Biochemist: The target is the toxin component of a bacterial toxin-antitoxin system: MKKPSYDLEEIKELLQGKDTRFVTRSSRQDAVKLGYAADDEMVNRILNITSKEFYKTMPAEKFPFFQDVYYTYDGTKKIYIKIQKSLTGKGVIISFKETV

The starting binder is a nanobody, numbered sequentially rather than by an antibody scheme: QVQLVESGGGLVQAEGSLRLSCLVSGDIFIFNLAGWYRQAPGKQREFVARITISGSTKYADSVRGRFTISKDNSKKTLYLQMGSLQPEDTAVYYCRLLYNRSYWGQGTQVTVSS

Backbone model:
Amino acid sequence: MKKPSYDLEEIKELLQGKDTRFVTRSSRQDAVKLGYAADDEMVNRILNITSKEFYKTMPAEKFPFFQDVYYTYDGTKKIYIKIQKSLTGKGVIISFKETV
Amino acid sequence: QVQLVESGGGLVQAEGSLRLSCLVSGDIFIFNLAGWYRQAPGKQREFVARITISGSTKYADSVRGRFTISKDNSKKTLYLQMGSLQPEDTAVYYCRLLYNRSYWGQGTQVTVSS
């Protein structure tokens, strides 16, 4: 998987609006563990990632979607970010968690 | 199939105003984001303003307070009201709709003379 399935700048645009994004319960819970107390804080962190941080695109487990994985850092903590679009074209944060 | 046609561009003196229109034609008027972008000669296309289907707006810092984006769903039209225009606002202005993919207009020229 050499390139993302989704345009990162389009995803970023969609994530900036509450009516154009969806944040999963698990990504919200994991973001809180990392100190991102509100969805907008998690989103603001994602707005600063770049295409250079792209790791892979992968198929979703239960649905016919691809999901794009990025790794970034918050200080010394490595963050696993997984994003996609929904069926209606909204930006979706699937994962936002610490990894090794 | 969706087509976007911009209008309202032209030549205007500095400190003047223009209203751009973007008529959306085709089978449906559906989007998550709609907006305006501009491209000056020799520069990359840049974001100007966007609006969501629910009406939430965002603006580039360079136009905030001078430009207003709006829409009229019944007329399938997106607007950009541009005030206090400066020569650096000179560009081709493009209309965009984003649903699952982007649709772009052909652009309308705005020229601001000093």
């Amino acid at each position: 998987m050499k390139k993302p399935s989704y345009d990162l700048e389009e995803i970023k645009e969609l994530l900036q609006g509450k009516d154009t994004r969806f944040v999963t319960r698990s990504s919200r819970q994991d973001a809180v563990k990392l100190g991102y107390a509100a969805d907008d804080e998690m989103v603001n962190r994602i707005l600063n990632i770049t295409s250079k941080e792209f790791y892979k695109t992968m198929p979703a487990e239960k649905f016919p979607f691809f999901q794009d994985v990025y790794y970034t850092y918050d200080g010394t903590k490595k963050i696993y970010i997984k994003i996609q679009k929904s069926l209606t074209g909204k930006g979706v944060i699937i994962s936002f968690k610490e990894t090794v | 199939q969706v087509q976007l046609v911009e209008s309202g561009g032209g030549l205007v003196q500095a400190e003047g105003s223009l209203r751009l229109s973007c008529l959306v034609s085709g089978d449906i008027f559906i989007f998550n984001l709609a907006g305006w972008y501009r491209q000056a000669p020799g520069k990359q296309r840049e974001f100007v303003a966007r609006i969501t289907i629910s009406g939430s707006t965002k603006y580039a810092d360079s136009v905030r307070g001078r430009f207003t984006i709006s829409k009229d769903n019944s007329k399938k039209t997106l607007y950009l009201q541009m005030g206090s225009l400066q020569p650096e606002d000179t560009a081709v202005y493009y209309c965009r709709l984003l649903y699952n993919r982007s649709y772009w207009g052909q652009g309308t020229q705005v020229t601001v003379s000093s």

Where do they meet?

Structural biologist: Every structure and outcome here is computed, not measured. The site spans the target's helical E10, E13, L14 and Q16, loop residues D19 and T20, and the strands and loop from K85 to K90. All three binder CDRs touch it, as does framework Y37.

Biochemist: Should we adopt N to L at position 32 with S to K at 102?

Structural biologist: No; predicted binding weakens. In CDR1, N32 rests against target L14 and hydrogen-bonds to target T88's backbone, while CDR3's S102 hydrogen-bonds to target E10. The candidate has no reliable pose, and I can't separate the two changes.

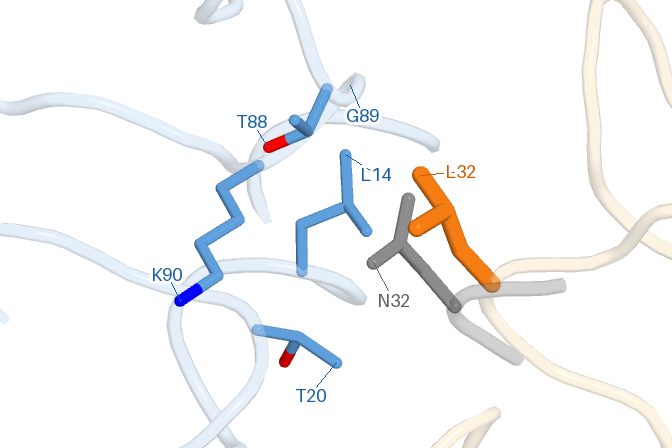
N to L at 32, with the old side chain gray, the new one orange, and target L14, T20, T88, G89 and K90 blue. The close-ups each come from a single predicted structure, whose polar contacts are dashed; the description keeps to bonds found in a majority of the models.

Biochemist: Which way does N to L at 32 with I to L at 53 push binding?

Structural biologist: Sharply downward, by prediction. CDR2's I53 has no consistent target contact, so losing N32's hydrogen bond is a plausible cause, but the new arrangement is too uncertain to tell.

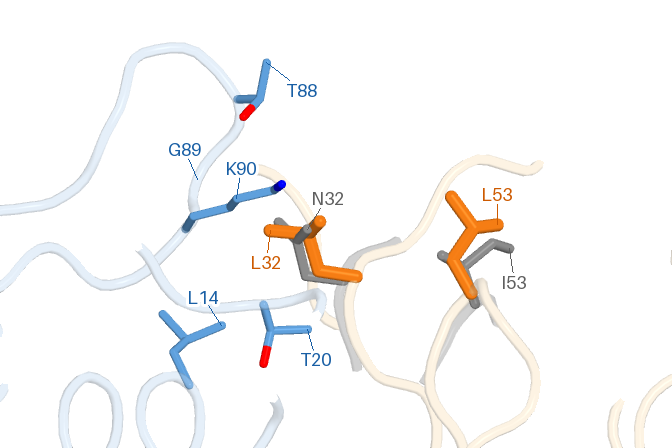
N to L at 32 and I to L at 53, with target L14, T88 and K90.

Biochemist: True or false: N to L at 32 with N to P at 100 binds less tightly than the baseline.

Structural biologist: True; it is predicted to bind far less tightly. CDR3's N100 hydrogen-bonds to target G89's backbone. Proline donates no hydrogen bond and restricts the loop, which may compound the loss of N32. No clear pose emerges.

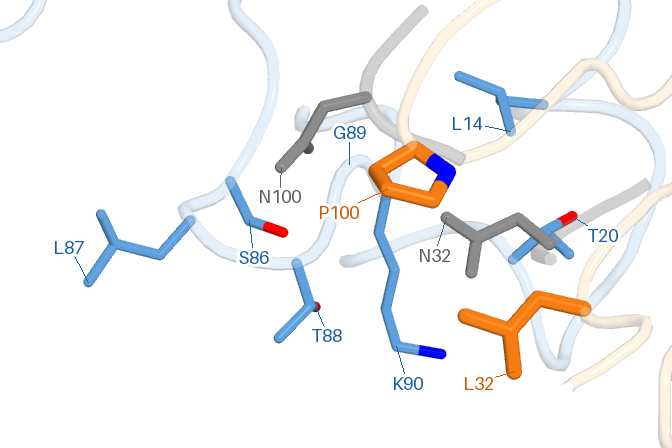
N to L at 32 and N to P at 100, overlaid on the baseline pose with target L14, T88 and G89.

Biochemist: Tell me plainly whether N to E at 32 with Y to G at 99 helps or harms.

Structural biologist: It helps predicted binding, and becomes the baseline. E32 gives up the bond to target T88 but lies against target L14, G89 and K90, forming a salt bridge with that lysine. Y99 leaned on target T88; G99 instead hydrogen-bonds through its backbone to target K85. Binder L33 and L98 gain packing, while S102 loses its bond to target E10. Charge pairing and a less crowded CDR3 may both contribute.

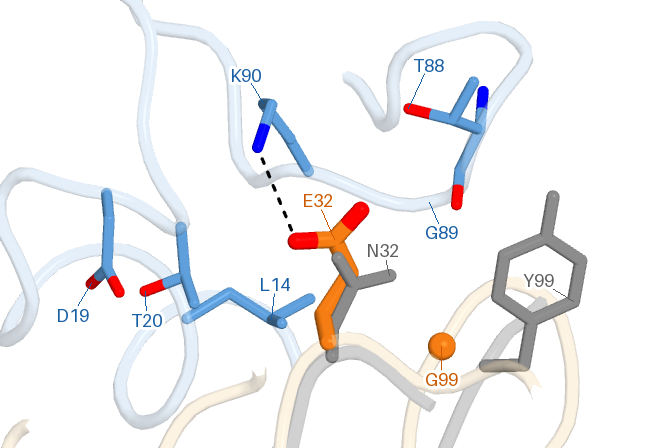
N to E at 32 and Y to G at 99, with target L14, T88, G89 and K90.

Biochemist: Where does S to K at 102 alone land relative to the baseline?

Structural biologist: Far below it in predicted binding. S102 now only grazes target E10. Lysine might seem a natural partner for that glutamate, yet the candidate finds no dependable pose. Perhaps it is too long, or repels binder R96, which already pairs with E10.

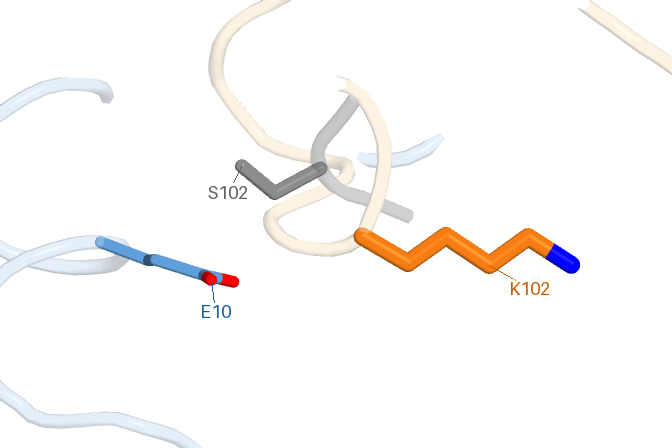
S to K at 102, overlaid on the baseline pose with target E10.

Biochemist: With R to L at 50 and G to R at 99, should we expect improvement?

Structural biologist: No, expect a steep decline. Leucine cannot reproduce the hydrogen bond from CDR2's R50 to target Q16, and arginine may crowd the loop where G99 meets target K85. Without a trustworthy pose, either could be responsible.

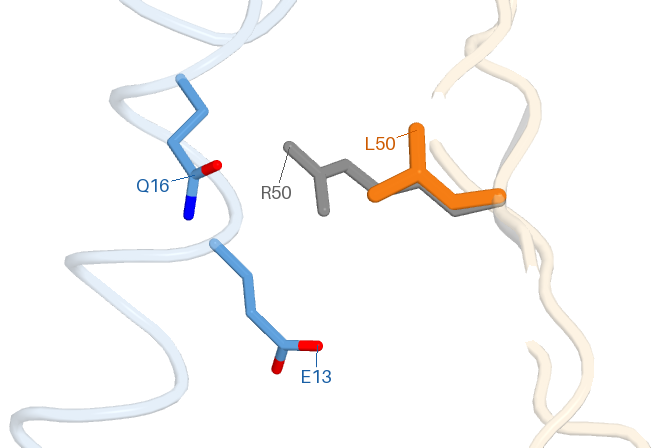
R to L at 50, overlaid on the baseline pose with target E13 and Q16.

Biochemist: Should L to P at 98 go forward?

Structural biologist: No; it severely undermines modelled binding. L98 covers E10, E13 and L14 on the target helix. Proline probably shortens that reach and distorts CDR3, though its placement is unresolved.

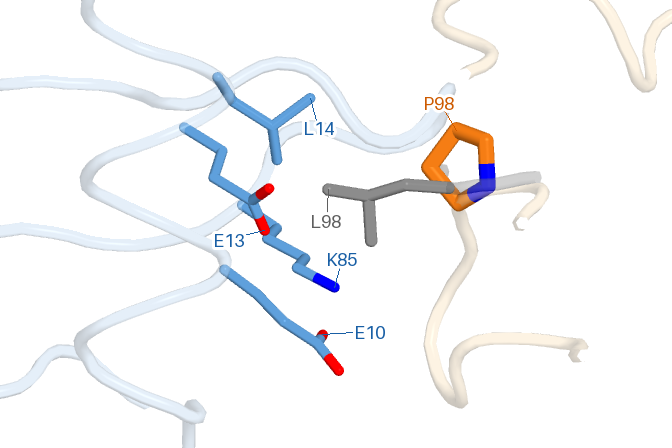
L to P at 98, overlaid on the baseline pose with target E10, E13, L14 and K85.

Biochemist: In which direction does T to K at 52 with N to T at 100 move binding?

Structural biologist: Far downward, the predictions say. CDR2's T52 nestles against target D19 and T20 and hydrogen-bonds to D19, while N100 bonds to target K85, L87 and G89. A long lysine may not fit threonine's place, but the pose is uncertain and neither change is isolated.

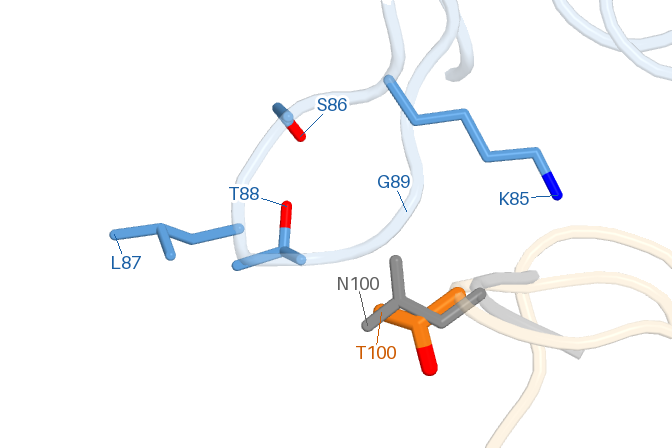
N to T at 100, with target K85 through G89.

Biochemist: True or false: K to L at 58 with G to W at 99 loosens binding.

Structural biologist: True; predicted binding is much weaker, with no settled pose. Leucine forfeits the hydrogen bond from CDR2's K58 to target Q16, and tryptophan's bulk may keep the CDR3 backbone from target K85.

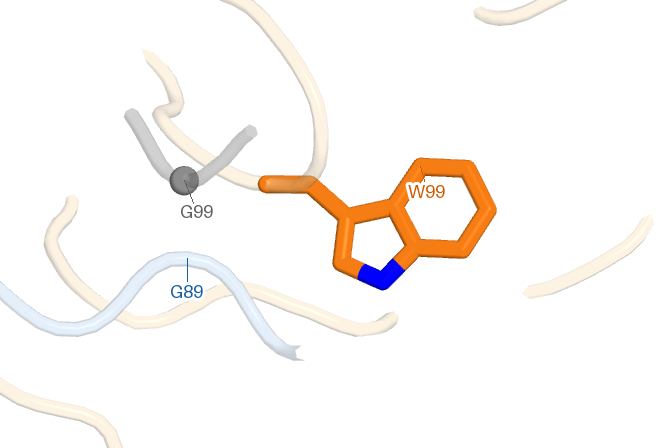
G to W at 99, overlaid on the baseline pose with target G89.

Biochemist: Does N to V at 100 help or harm?

Structural biologist: It helps, by prediction, and joins the baseline. V100 keeps the backbone bond to target K85, loses asparagine's bonds to the backbone of target L87 and G89, and sits against target T88. Nonpolar contact with that threonine apparently outweighs the lost bonds.

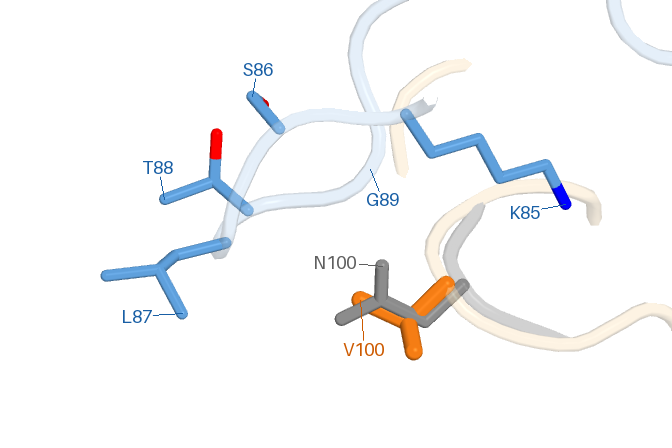
N to V at 100, with target K85 through G89.

Biochemist: Where does E to L at 32 land?

Structural biologist: Below the baseline in predicted binding. Leucine still touches target L14, G89 and K90 but cannot form the salt bridge. Since the packing partners are unchanged, glutamate's charge seems to matter in itself.

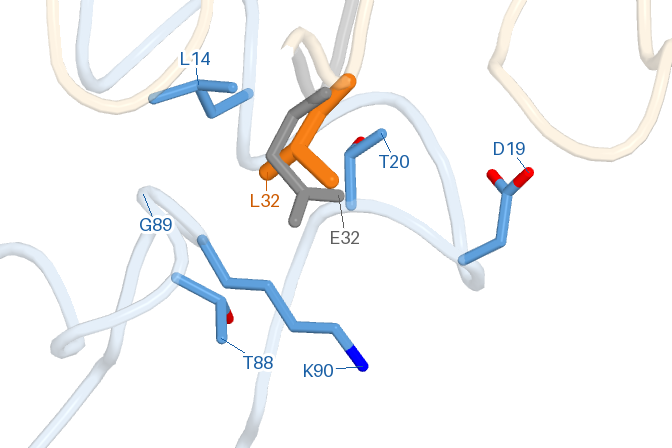
E to L at 32, with target L14, G89 and K90.

Biochemist: Should we expect a gain from L to V at 33 with R to G at 50?

Structural biologist: No, expect a large loss. CDR1's L33 contacts target E13, L14 and T20, and R50 bonds to target Q16. Shortening both probably strips support from the helix, and the candidate cannot be placed reliably.

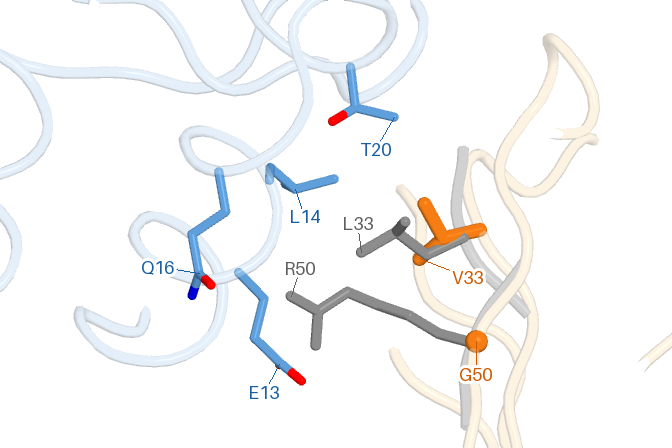
L to V at 33 and R to G at 50, overlaid on the baseline pose with target E13, L14, Q16 and T20.

Biochemist: Is L to N at 33 worth including?

Structural biologist: No; computed binding falls heavily, leaving no convincing pose. Asparagine is near leucine's size but polar, which suggests that target L14 needs a hydrophobic neighbor here.

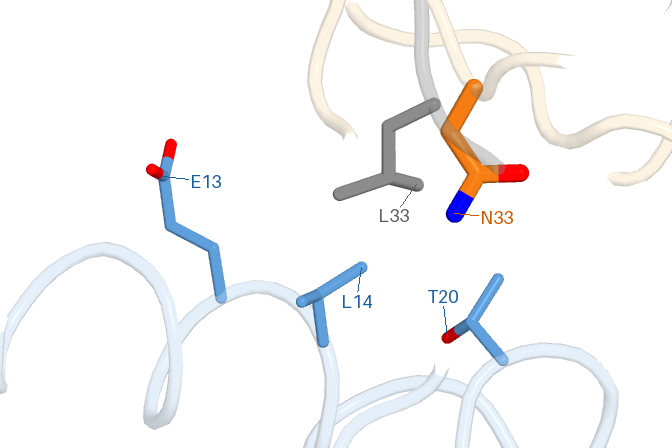
L to N at 33, overlaid on the baseline pose with target E13, L14 and T20.

Biochemist: Which way does binding go with E to L at 32 and S to K at 102?

Structural biologist: Steeply down, as modelled. The pose is unclear, but the candidate removes the salt bridge to target K90 and lengthens the side chain by target E10. Each change is also unfavorable alone.

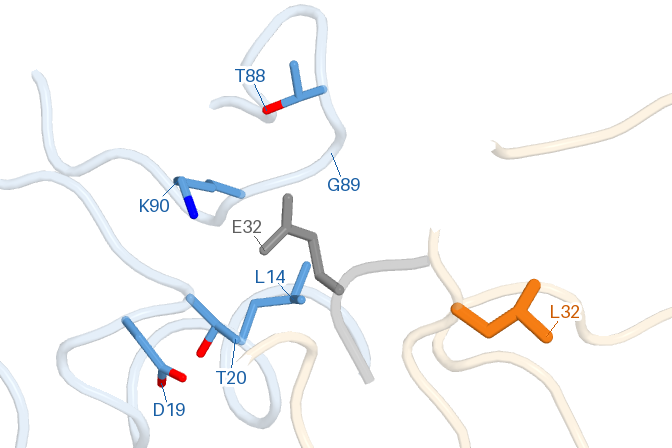
E to L at 32, overlaid on the baseline pose with target L14, T88 and K90.

Biochemist: True or false: I to V at 28 with F to P at 29 weakens binding.

Structural biologist: False; it is predicted to bind more tightly, and both enter the baseline. Neither CDR1 position holds a steady target contact before or after, but nearby I30 and E32 gain packing against target T88. The pair may act indirectly by shaping the loop.

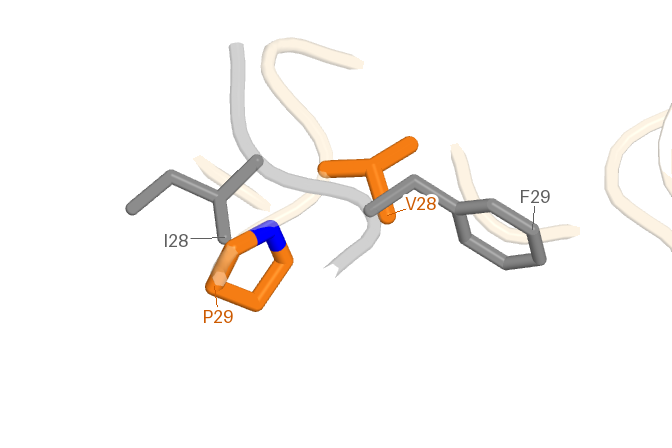
I to V at 28 and F to P at 29, with no target residue close enough to draw.

Biochemist: Plainly, does R to V at 96 with G to S at 99 help or harm?

Structural biologist: It greatly harms predicted binding. CDR3's R96 forms salt bridges with target E10 and E13, which valine cannot do. Serine may also constrain the backbone that reaches target K85, though there is no firm pose to check.

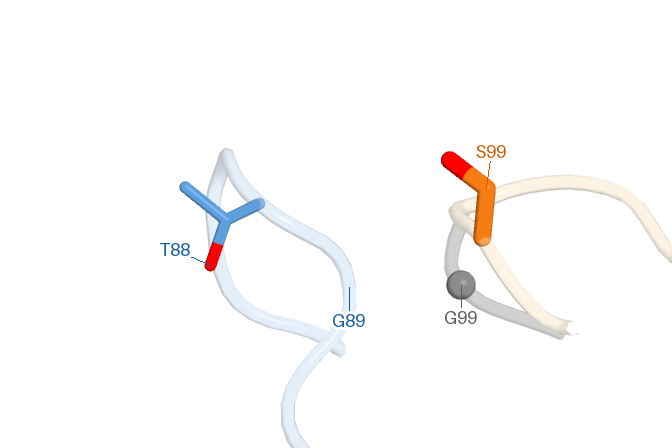
G to S at 99, overlaid on the baseline pose with target T88 and G89.

Biochemist: Where does R to H at 96 stand against the baseline?

Structural biologist: Below it, by prediction. Histidine, shorter and mostly neutral, keeps no steady contact where arginine bridged target E10 and E13. Binder E32 also slips off target T88. Those glutamates seem to need both reach and positive charge.

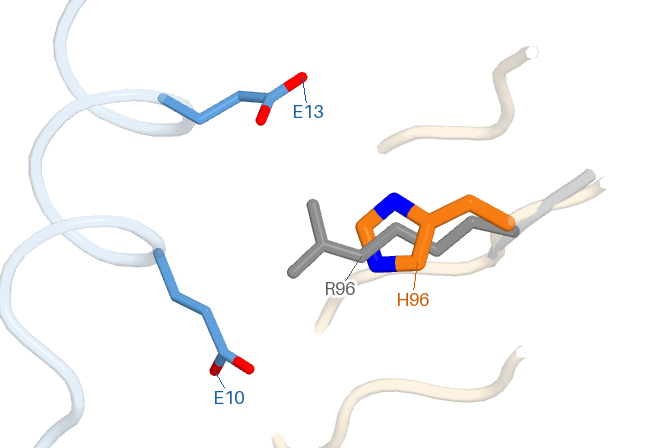
R to H at 96, with target E10 and E13.

Biochemist: If we introduce G to N at 99, should the binder improve?

Structural biologist: No, expect a major decline. The backbone bond to target K85 survives and binder S54 gains packing against target D19, but I30 and E32 lose target T88, and L98 loses target E13. A side chain here seems to shift how both CDR1 and CDR3 sit.

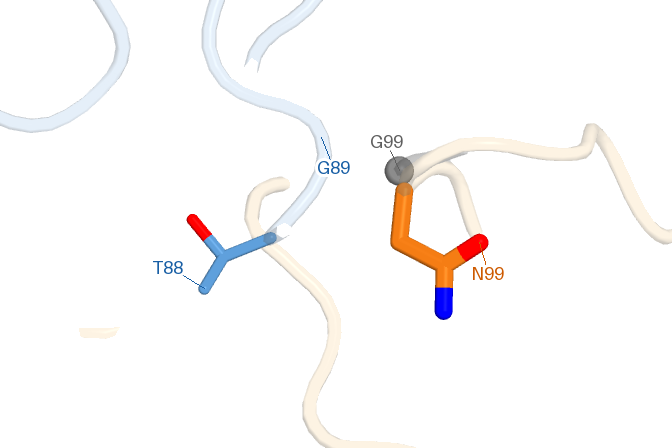
G to N at 99, with target T88 and G89.

Biochemist: Should we take R to F at 96 with S to A at 102?

Structural biologist: No; expected binding is far weaker, and the pose is undetermined. Phenylalanine cannot pair with the charges of target E10 and E13, and alanine removes the hydrogen bond that S102 makes to E10 in this baseline. Both losses may count.

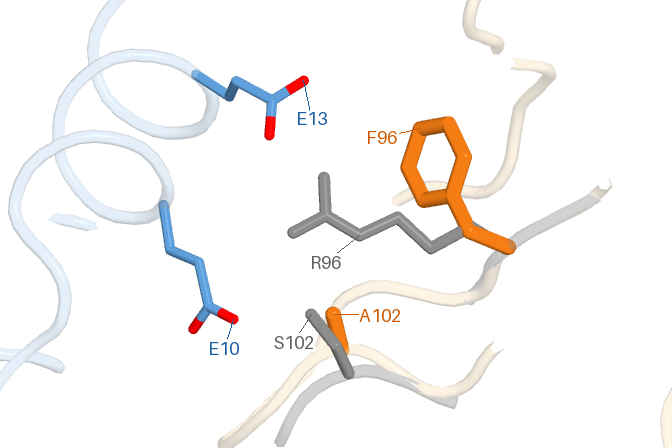
R to F at 96 and S to A at 102, overlaid on the baseline pose with target E10 and E13.

Biochemist: Which design is best overall?

Structural biologist: The one carrying V28, P29, E32, G99 and V100, predicted to bind far better than the start, with a confidently modelled interface: QVQLVESGGGLVQAEGSLRLSCLVSGDVPIFELAGWYRQAPGKQREFVARITISGSTKYADSVRGRFTISKDNSKKTLYLQMGSLQPEDTAVYYCRLLGVRSYWGQGTQVTVSS

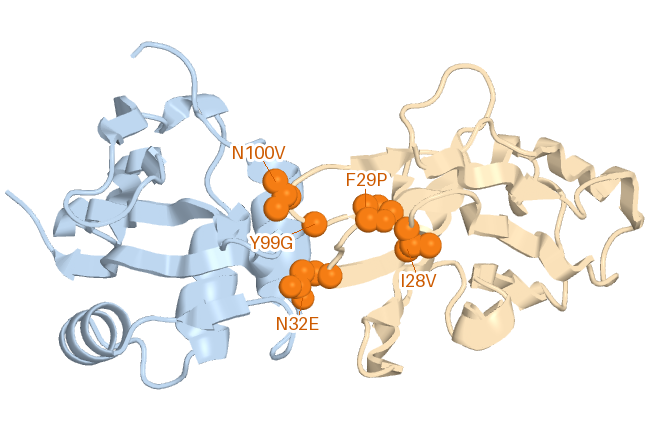
The final complex, with the target pale blue, the binder pale orange and side chains that differ from the start as orange spheres.

Biochemist: What does this target want from a binder?

Structural biologist: At the helix, the predictions favor charged and polar partners for the target's glutamates: R96 for both, R50 and Y37 for E13, and S102 for E10. Hydrophobic L33 and L98 cover target L14, while small hydroxyl-bearing T52 and S54 bond to target D19.

Across the site, they favor acidic E32 against target K90, glycine at 99 and valine at 100 with their backbones bonded to target K85, and I30, E32 and V100 gathered around target T88, perhaps helped by V28 and P29 together.

They disfavor losing the charge at binder position 32 or 96, a polar residue at 33, proline at 98, a side chain at 99 and lysine at 102.